Side-chain swaps in a nanobody against a Streptomyces protein

The target was a peptidoglycan binding-like domain-containing protein from Streptomyces.

Target sequence: MTHHHKAATVLAAGLLAATAATGVAATTASAAEPTAPSVSASCSWRTNLGFYCGYDTRNVYSDYGDSGRQVKEIQALLRFRGIGIGPDGIDGRFGKDTRSAVKKFQRSWHLNDDGIVGPNTWTYLRTGV

Starting nanobody, numbered sequentially along the chain: EVQLVESGGGLVQAGGFLRLSCELRGSVSSSDGVAWFRQAPGKEREFVAGMKWNTFYAEFVKGRFTISRDNAKSTVYLQMSSLKPEDTAIYFCARFEPPRRRNPGEPPVYWGRGTQVTVSS

Predicted starting complex, target first:
């Protein structure tokens, strides 16, 4: 384990580590992430439905572990309002990030924040601003 | 009672600017969602811009319009720039409220009467 050249080889890394450890690299990586505020999405208003993001017109009861086009619609409706849905985006998988986003949406409308998309939550996803 | 009164519409040349105002009269919470919609002749009413805890816009806006709110004046604005003939429509202000004050299945929205915007080429 103890080799003389290992320390000499790392001295540039030590200097780099001091500069790289300044969080500049992490900040730079984060800066590349797209911003969500004021996002014009592919969601449009349809008579007798409300907002529609192109994935599903059905208001299917959805919960953690579900997948499909209805989950894509939920994710798109949340992102349309600037609510973060996690790094996987509109993937159609109702995971932790989607449930967290649903709970945030529910709290903003004083709905029961159970993380489940039932009739009341669908009503506000479709027609609430 | 809740009332929404739009103003500021009119005739404007293409490429021009216009600011619409919507006075929110009655009992209004700062946590209510507010929005602008529009309806051109022979078309369905369409969403333009919304605001609750952040702002969001229909894709056709493409940065040309800005929604804002002055809580001290209970007024919502739509600042419109780079106007096009396709923007010709009646513009409606809307207010959205929490579920406890509505019937099940009804949209949680109050509408203004609208203000006409006409963009000439």
């Amino acid at each position: 384990m103890t080799h003389h050249h290992k320390a000499a080889t790392v001295l540039a890394a030590g200097l780099l580590a001091a500069t790289a450890a300044t969080g500049v690299a992490a900040t730079t990586a984060s800066a590349a992430e797209p911003t969500a505020p004021s996002v014009s999405a592919s969601c449009s208003w349809r008579t007798n439905l409300g907002f529609y993001c192109g994935y599903d017109t059905r208001n299917v009861y959805s919960d953690y572990g579900d997948s499909g086009r209805q989950v894509k619609e939920i994710q798109a409706l949340l992102r349309f309002r600037g609510i973060g849905i996690g790094p996987d985006g509109i993937d159609g998988r109702f995971g932790k990030d989607t449930r967290s986003a649903v709970k945030k949406f529910q709290r903003s409308w004083h709905l029961n924040d159970d993380g489940i998309v039932g009739p009341n939550t669908w009503t506000y996803l479709r027609t609430g601003v | 009672e809740v009332q929404l009164v739009e103003s500021g519409g009119g005739l404007v040349q293409a490429g021009g600017f216009l600011r619409l105002s919507c006075e929110l009269r009655g009992s209004v919470s700062s946590s209510d969602g507010v929005a602008w919609f529009r309806q051109a002749p022979g078309k369905e009413r369409e969403f333009v811009a919304g605001m609750k805890w952040n702002t969001f816009y229909a894709e056709f806006v493409k940065g040309r319009f800005t929604i804002s709110r002055d809580n001290a004046k209970s007024t919502v604005y739509l600042q419109m720039s780079s106007l096009k003939p396709e923007d010709t429509a009646i513009y409606f202000c809307a207010r959205f409220e929490p579920p406890r004050r509505r019937n099940p299945g009804e949209p949680p929205v109050y509408w203004g009467r609208g203000t006409q915007v006409t963009v000439s080429s």

All structures and binding changes described here were predicted by computation, and none was observed experimentally.

Round 1. A35P/N54D/Y57F changed three binder residues: A35 lay against target V129, N54 hydrogen-bonded to the backbone of target R81, and Y57 grazed target F80. The set was predicted to diminish binding, so the starting nanobody remained the template for further swaps. P35 and F57 made the same contacts as their predecessors, but D54 had no steady partner and the pose shifted. Losing the R81 bond may have contributed.

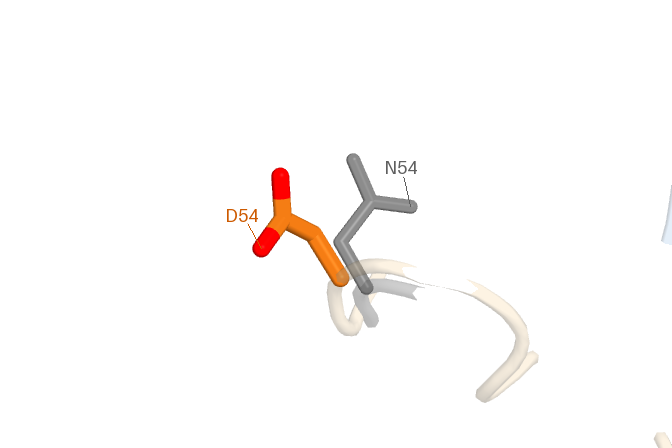
N54D, with no target residue near enough to draw; close-ups show old side chains in gray, new ones in orange and target residues in blue. The close-ups each come from a single predicted structure, whose polar contacts are dashed; some don't hold up in repeat predictions, and the text doesn't count them.

Round 2. K52W replaced a CDR2 lysine that hydrogen-bonded to the target's S108 backbone and touched S108, W109 and V129. This swap was predicted to boost binding and entered the template. In a shifted pose, the tryptophan met target W109, Y124, G128 and V129, while binder M51 formed a backbone hydrogen bond with V129. Burial of the broad ring probably outweighed the lost contacts.

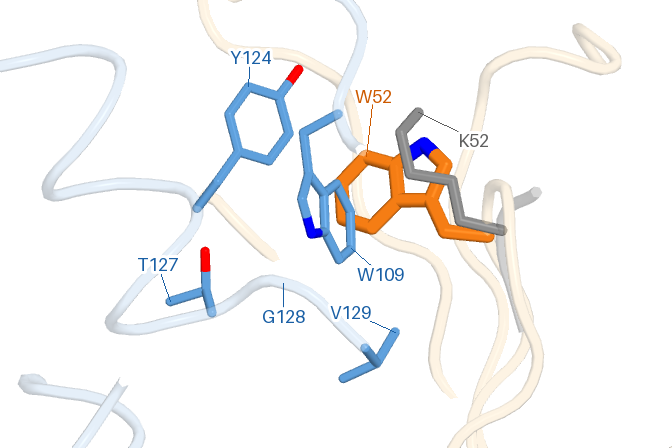
K52W beside target W109, Y124, G128 and V129.

Round 3. V34F/W52K/G105P took that tryptophan off its target patch, replaced a valine that brushed target V129, and changed a CDR3 glycine with no steady contact. The combination was predicted to boost binding greatly and became the template. K52 regained its bond to target S108, F34 only brushed V129, and P105 skimmed target N120, T123 and Y124. These contacts hardly explained the gain; F34 or P105 may have stabilized a favorable binder shape.

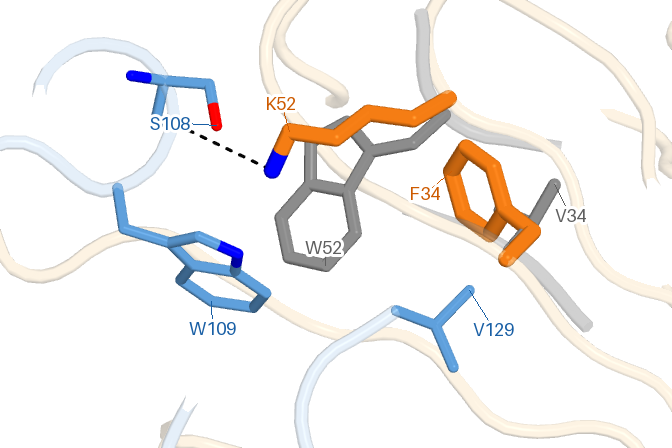
W52K and V34F with target S108, W109 and V129.

Round 4. In Y57G/N103D, the outgoing tyrosine had grazed target F80 and the asparagine had rested on target L111. The pair was predicted to diminish binding and was dropped. G57 stayed marginal, while D103 left L111 for a faint contact with target N120. A charged carboxylate plausibly suited the leucine's surroundings less well than a neutral amide, though the glycine could also have mattered.

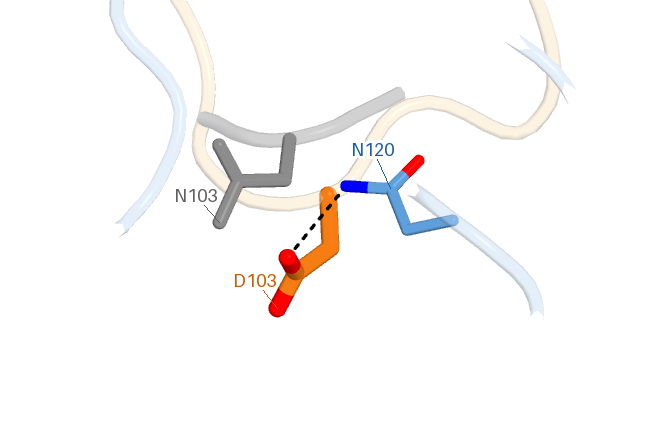
N103D near target N120.

Round 5. G33V/P98H altered a CDR1 glycine at the edge of target V129 and a CDR3 proline lying against target W109 and H110. With the swaps predicted to diminish binding, the template stood. V33 reached W109 and V129, whereas H98 only skimmed target R107, S108 and H110. Crowding at binder position 33 was a possible cause, which this round did not isolate.

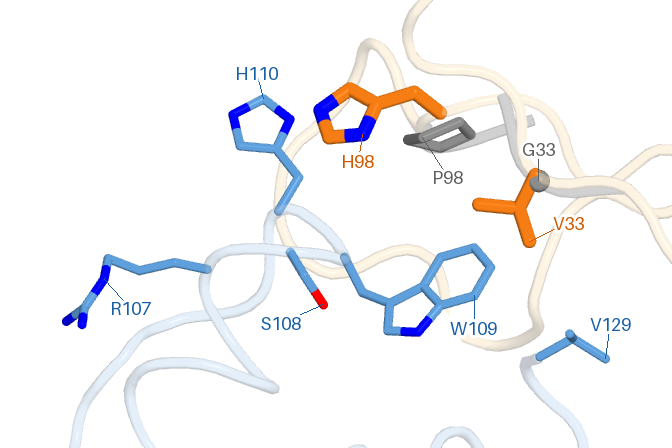
P98H and G33V with target R107, S108, W109, H110 and V129.

Round 6. Y57F/P105L exchanged two lightly engaged residues, the tyrosine near target F80 and the proline near target N120, T123 and Y124. Predicted binding was essentially unchanged, and neither swap was kept. The pose shifted, with F57 still grazing F80 and L105 brushing target N48. Neither the tyrosine hydroxyl nor the proline ring seemed essential.

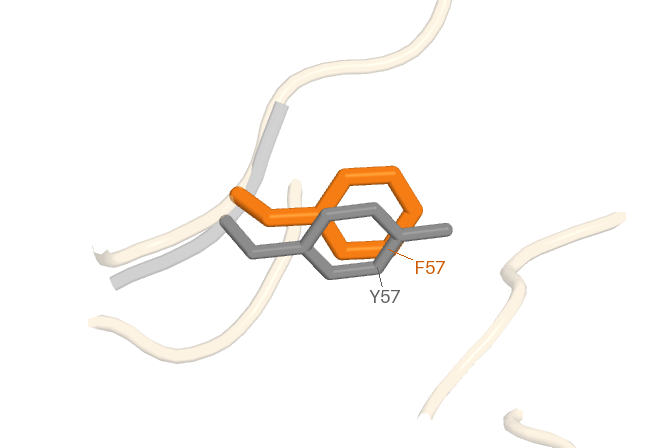
Y57F, with no target residue close enough to show.

Round 7. A35L enlarged the CDR1 alanine that sat against target V129. It was predicted to diminish binding and was set aside. The leucine touched target F51 as well as V129, but binder N54 lost its bond to target R81, and binder P98 left target W109. The extra bulk may have nudged other parts of the interface out of register.

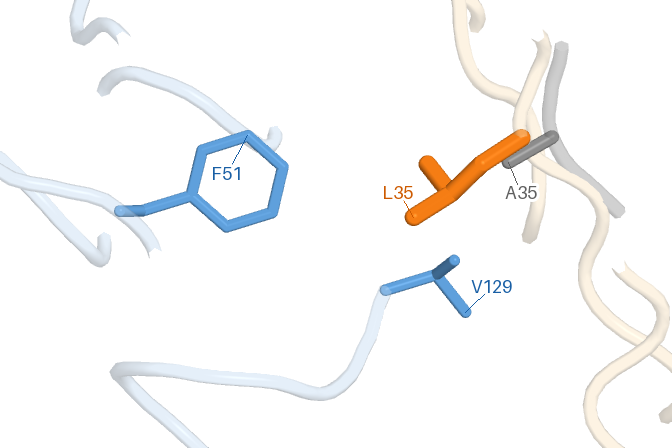
A35L with target F51 and V129.

Round 8. Before G50I/Y57L/E106F, the glycine lightly touched target V129, the tyrosine grazed target F80, and the glutamate's backbone hydrogen-bonded to target Y124. The trio was predicted to diminish binding sharply and was discarded. I50 met target F51, G128 and V129, L57 lost contact, and F106 lay against target W45, N48 and L49 without the Y124 bond. The new hydrophobic contacts may have come at the price of displacing CDR3.

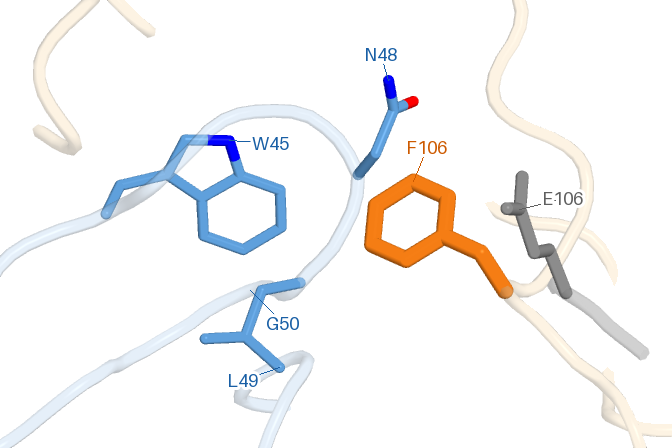
E106F with target W45, N48 and L49.

Round 9. G50W/K52I/P98S replaced the same glycine, the lysine bonded to target S108, and the proline on target W109 and H110. Together they were predicted to diminish binding greatly, and none was retained. W50 contacted target F51, F80 and R81, I52 contacted target W109 and V129, and S98 had no steady partner. As in the previous round, bulk at binder position 50 accompanied a shifted pose, suggesting limited room there.

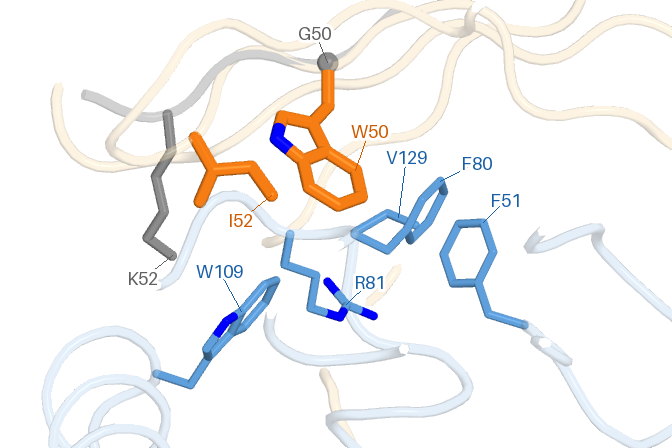
K52I and G50W with target F51, F80, R81, W109 and V129.

Round 10. P107V changed a CDR3 proline nestled among target W109, Y124, T127 and G128. The swap was predicted to diminish binding, leaving the template as it was. Valine only skimmed target T123, T127 and G128, and the pose moved. Its branched side chain apparently fitted this site less well than the compact ring.

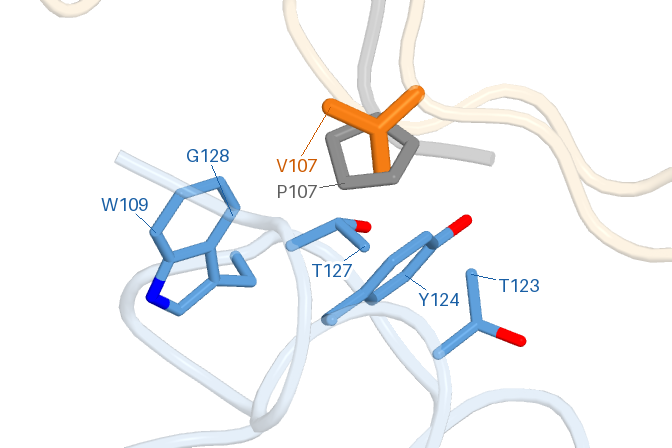
P107V with target W109, T123, Y124, T127 and G128.

Round 11. G33K put a long, charged side chain on the glycine bordering target V129. This single swap was predicted to diminish binding severely and was rejected. K33 lay against target W109 and V129, but the binder's CDR3 lost the P98 contact with W109 and backbone hydrogen bonds to target H110 and Y124. The lysine probably took space that the loop needed.

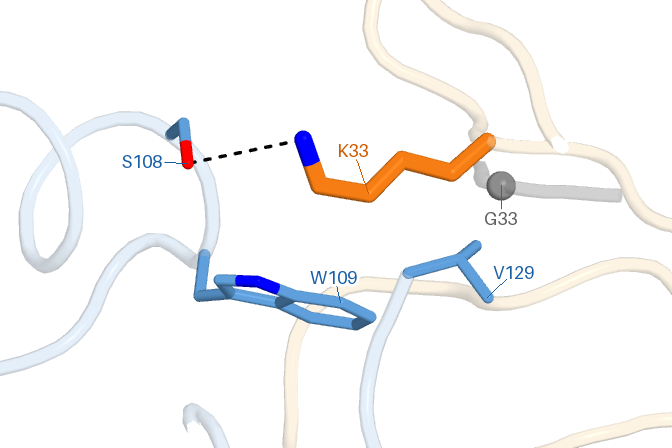
G33K with target S108, W109 and V129.

Round 12. N103G removed the side chain resting on target L111. The removal was predicted to diminish binding, so the asparagine stayed. G103 made no lasting contact, and in the shifted pose binder F96 left target W109. Together with round 4, this suggested that asparagine helped seat CDR3 in a way that neither aspartate nor glycine could.

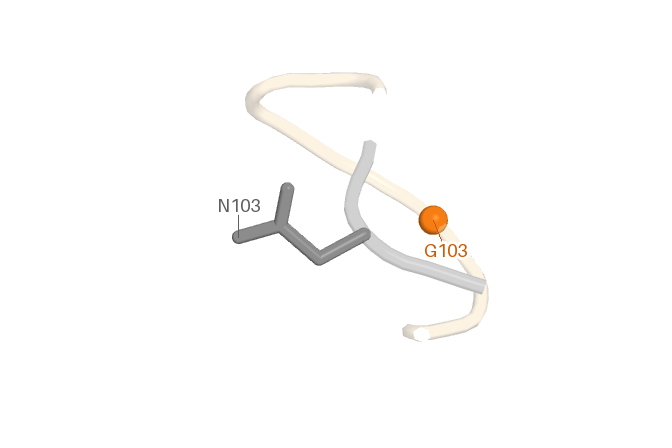
N103G, with no target residue within drawing range.

Round 13. W53L/P98A trimmed a tryptophan touching target I83 and S108 and the proline touching target W109 and H110. The pair was predicted to boost binding and became the template. L53 kept both contacts and added target K104, while A98 had no steady partner. Binder K52 gained target W109 and V129, and binder N103 formed a backbone hydrogen bond with target H110. The smaller residues perhaps let both loops settle, although neither swap was tested alone.

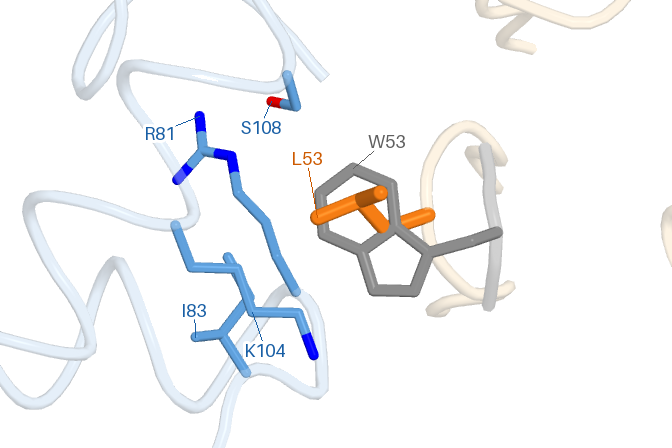
W53L with target R81, I83, K104 and S108.

Round 14. G33E/K52E placed acids at the glycine beside target V129 and at the lysine spanning target S108, W109 and V129. They were predicted to diminish binding greatly and were not kept. The binder adopted a different pose, with E33 disengaged and E52 bonded to the backbone of V129 instead of S108. Another side chain at position 33 was a likely burden, and glutamate could not replace lysine as a donor to a backbone carbonyl.

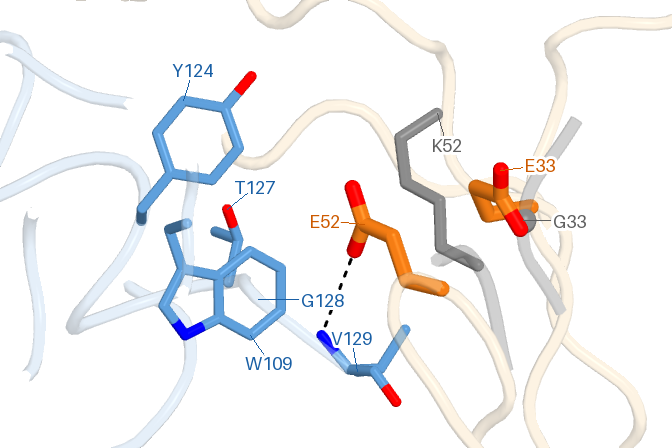
K52E and G33E with target W109, Y124, G128 and V129.

Round 15. E106R reversed the charge of a residue whose backbone hydrogen-bonded to target Y124. It was predicted to leave binding about the same, and the template kept its glutamate. Arginine preserved the bond, presumably because a main-chain interaction depended little on side-chain charge.

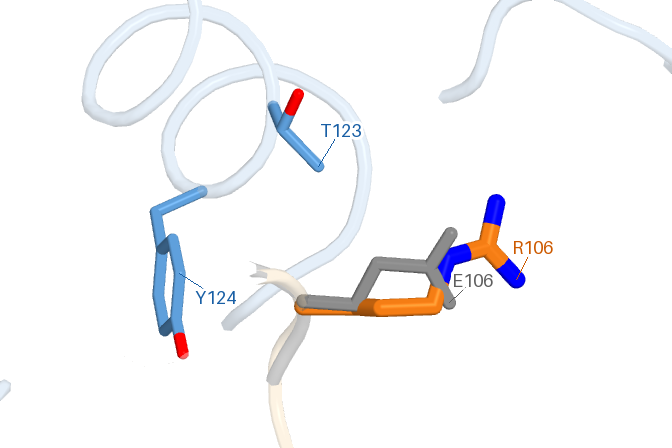
E106R with target T123 and Y124.

Round 16. P107A replaced the proline that now touched target W109, Y124 and G128. Predicted binding held roughly level, and the swap was not adopted. Alanine stayed against Y124, and its backbone hydrogen-bonded to target T127. Unlike valine in the earlier template, it may have been small enough to trade ring contacts for a bond through its freed backbone NH.

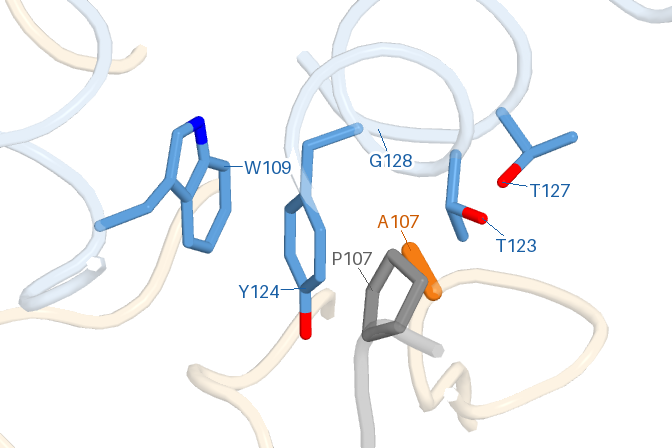
P107A with target W109, Y124, T127 and G128.

The best design was the template from round 13. It differed from the start by V34F/W53L/P98A/G105P, a combination predicted to boost binding greatly.

Final sequence: EVQLVESGGGLVQAGGFLRLSCELRGSVSSSDGFAWFRQAPGKEREFVAGMKLNTFYAEFVKGRFTISRDNAKSTVYLQMSSLKPEDTAIYFCARFEAPRRRNPPEPPVYWGRGTQVTVSS

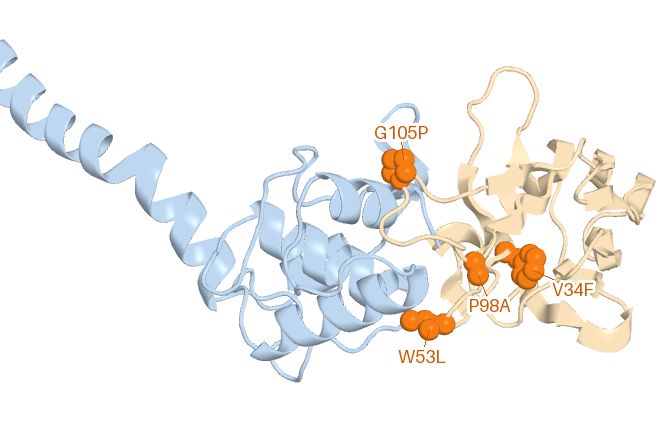
The final complex, with the target in pale blue, the binder in pale orange and side chains differing from the start as orange spheres.

For this target, the predictions favored aromatic cover from binder F37, F47, F56 and F96 across target W45, F51, F80, W109 and V129, although those phenylalanines were never varied. In CDR2 they favored lysine at 52 against target S108, with tryptophan a workable alternative, a hydrophobic residue such as leucine at 53 against target I83, and asparagine at 54 bonding to the target's R81 and G82 backbone. In CDR3 they favored asparagine at 103 along target H110 to N112, a backbone bond from 106 to target Y124 with either side-chain charge, and compact proline or alanine at 107. They disfavored side chains at binder position 33, anything larger than alanine at 35 and, on the evidence of combined swaps only, bulk at 50. Larger residues at those three positions often made new contacts, yet predicted binding fell every time.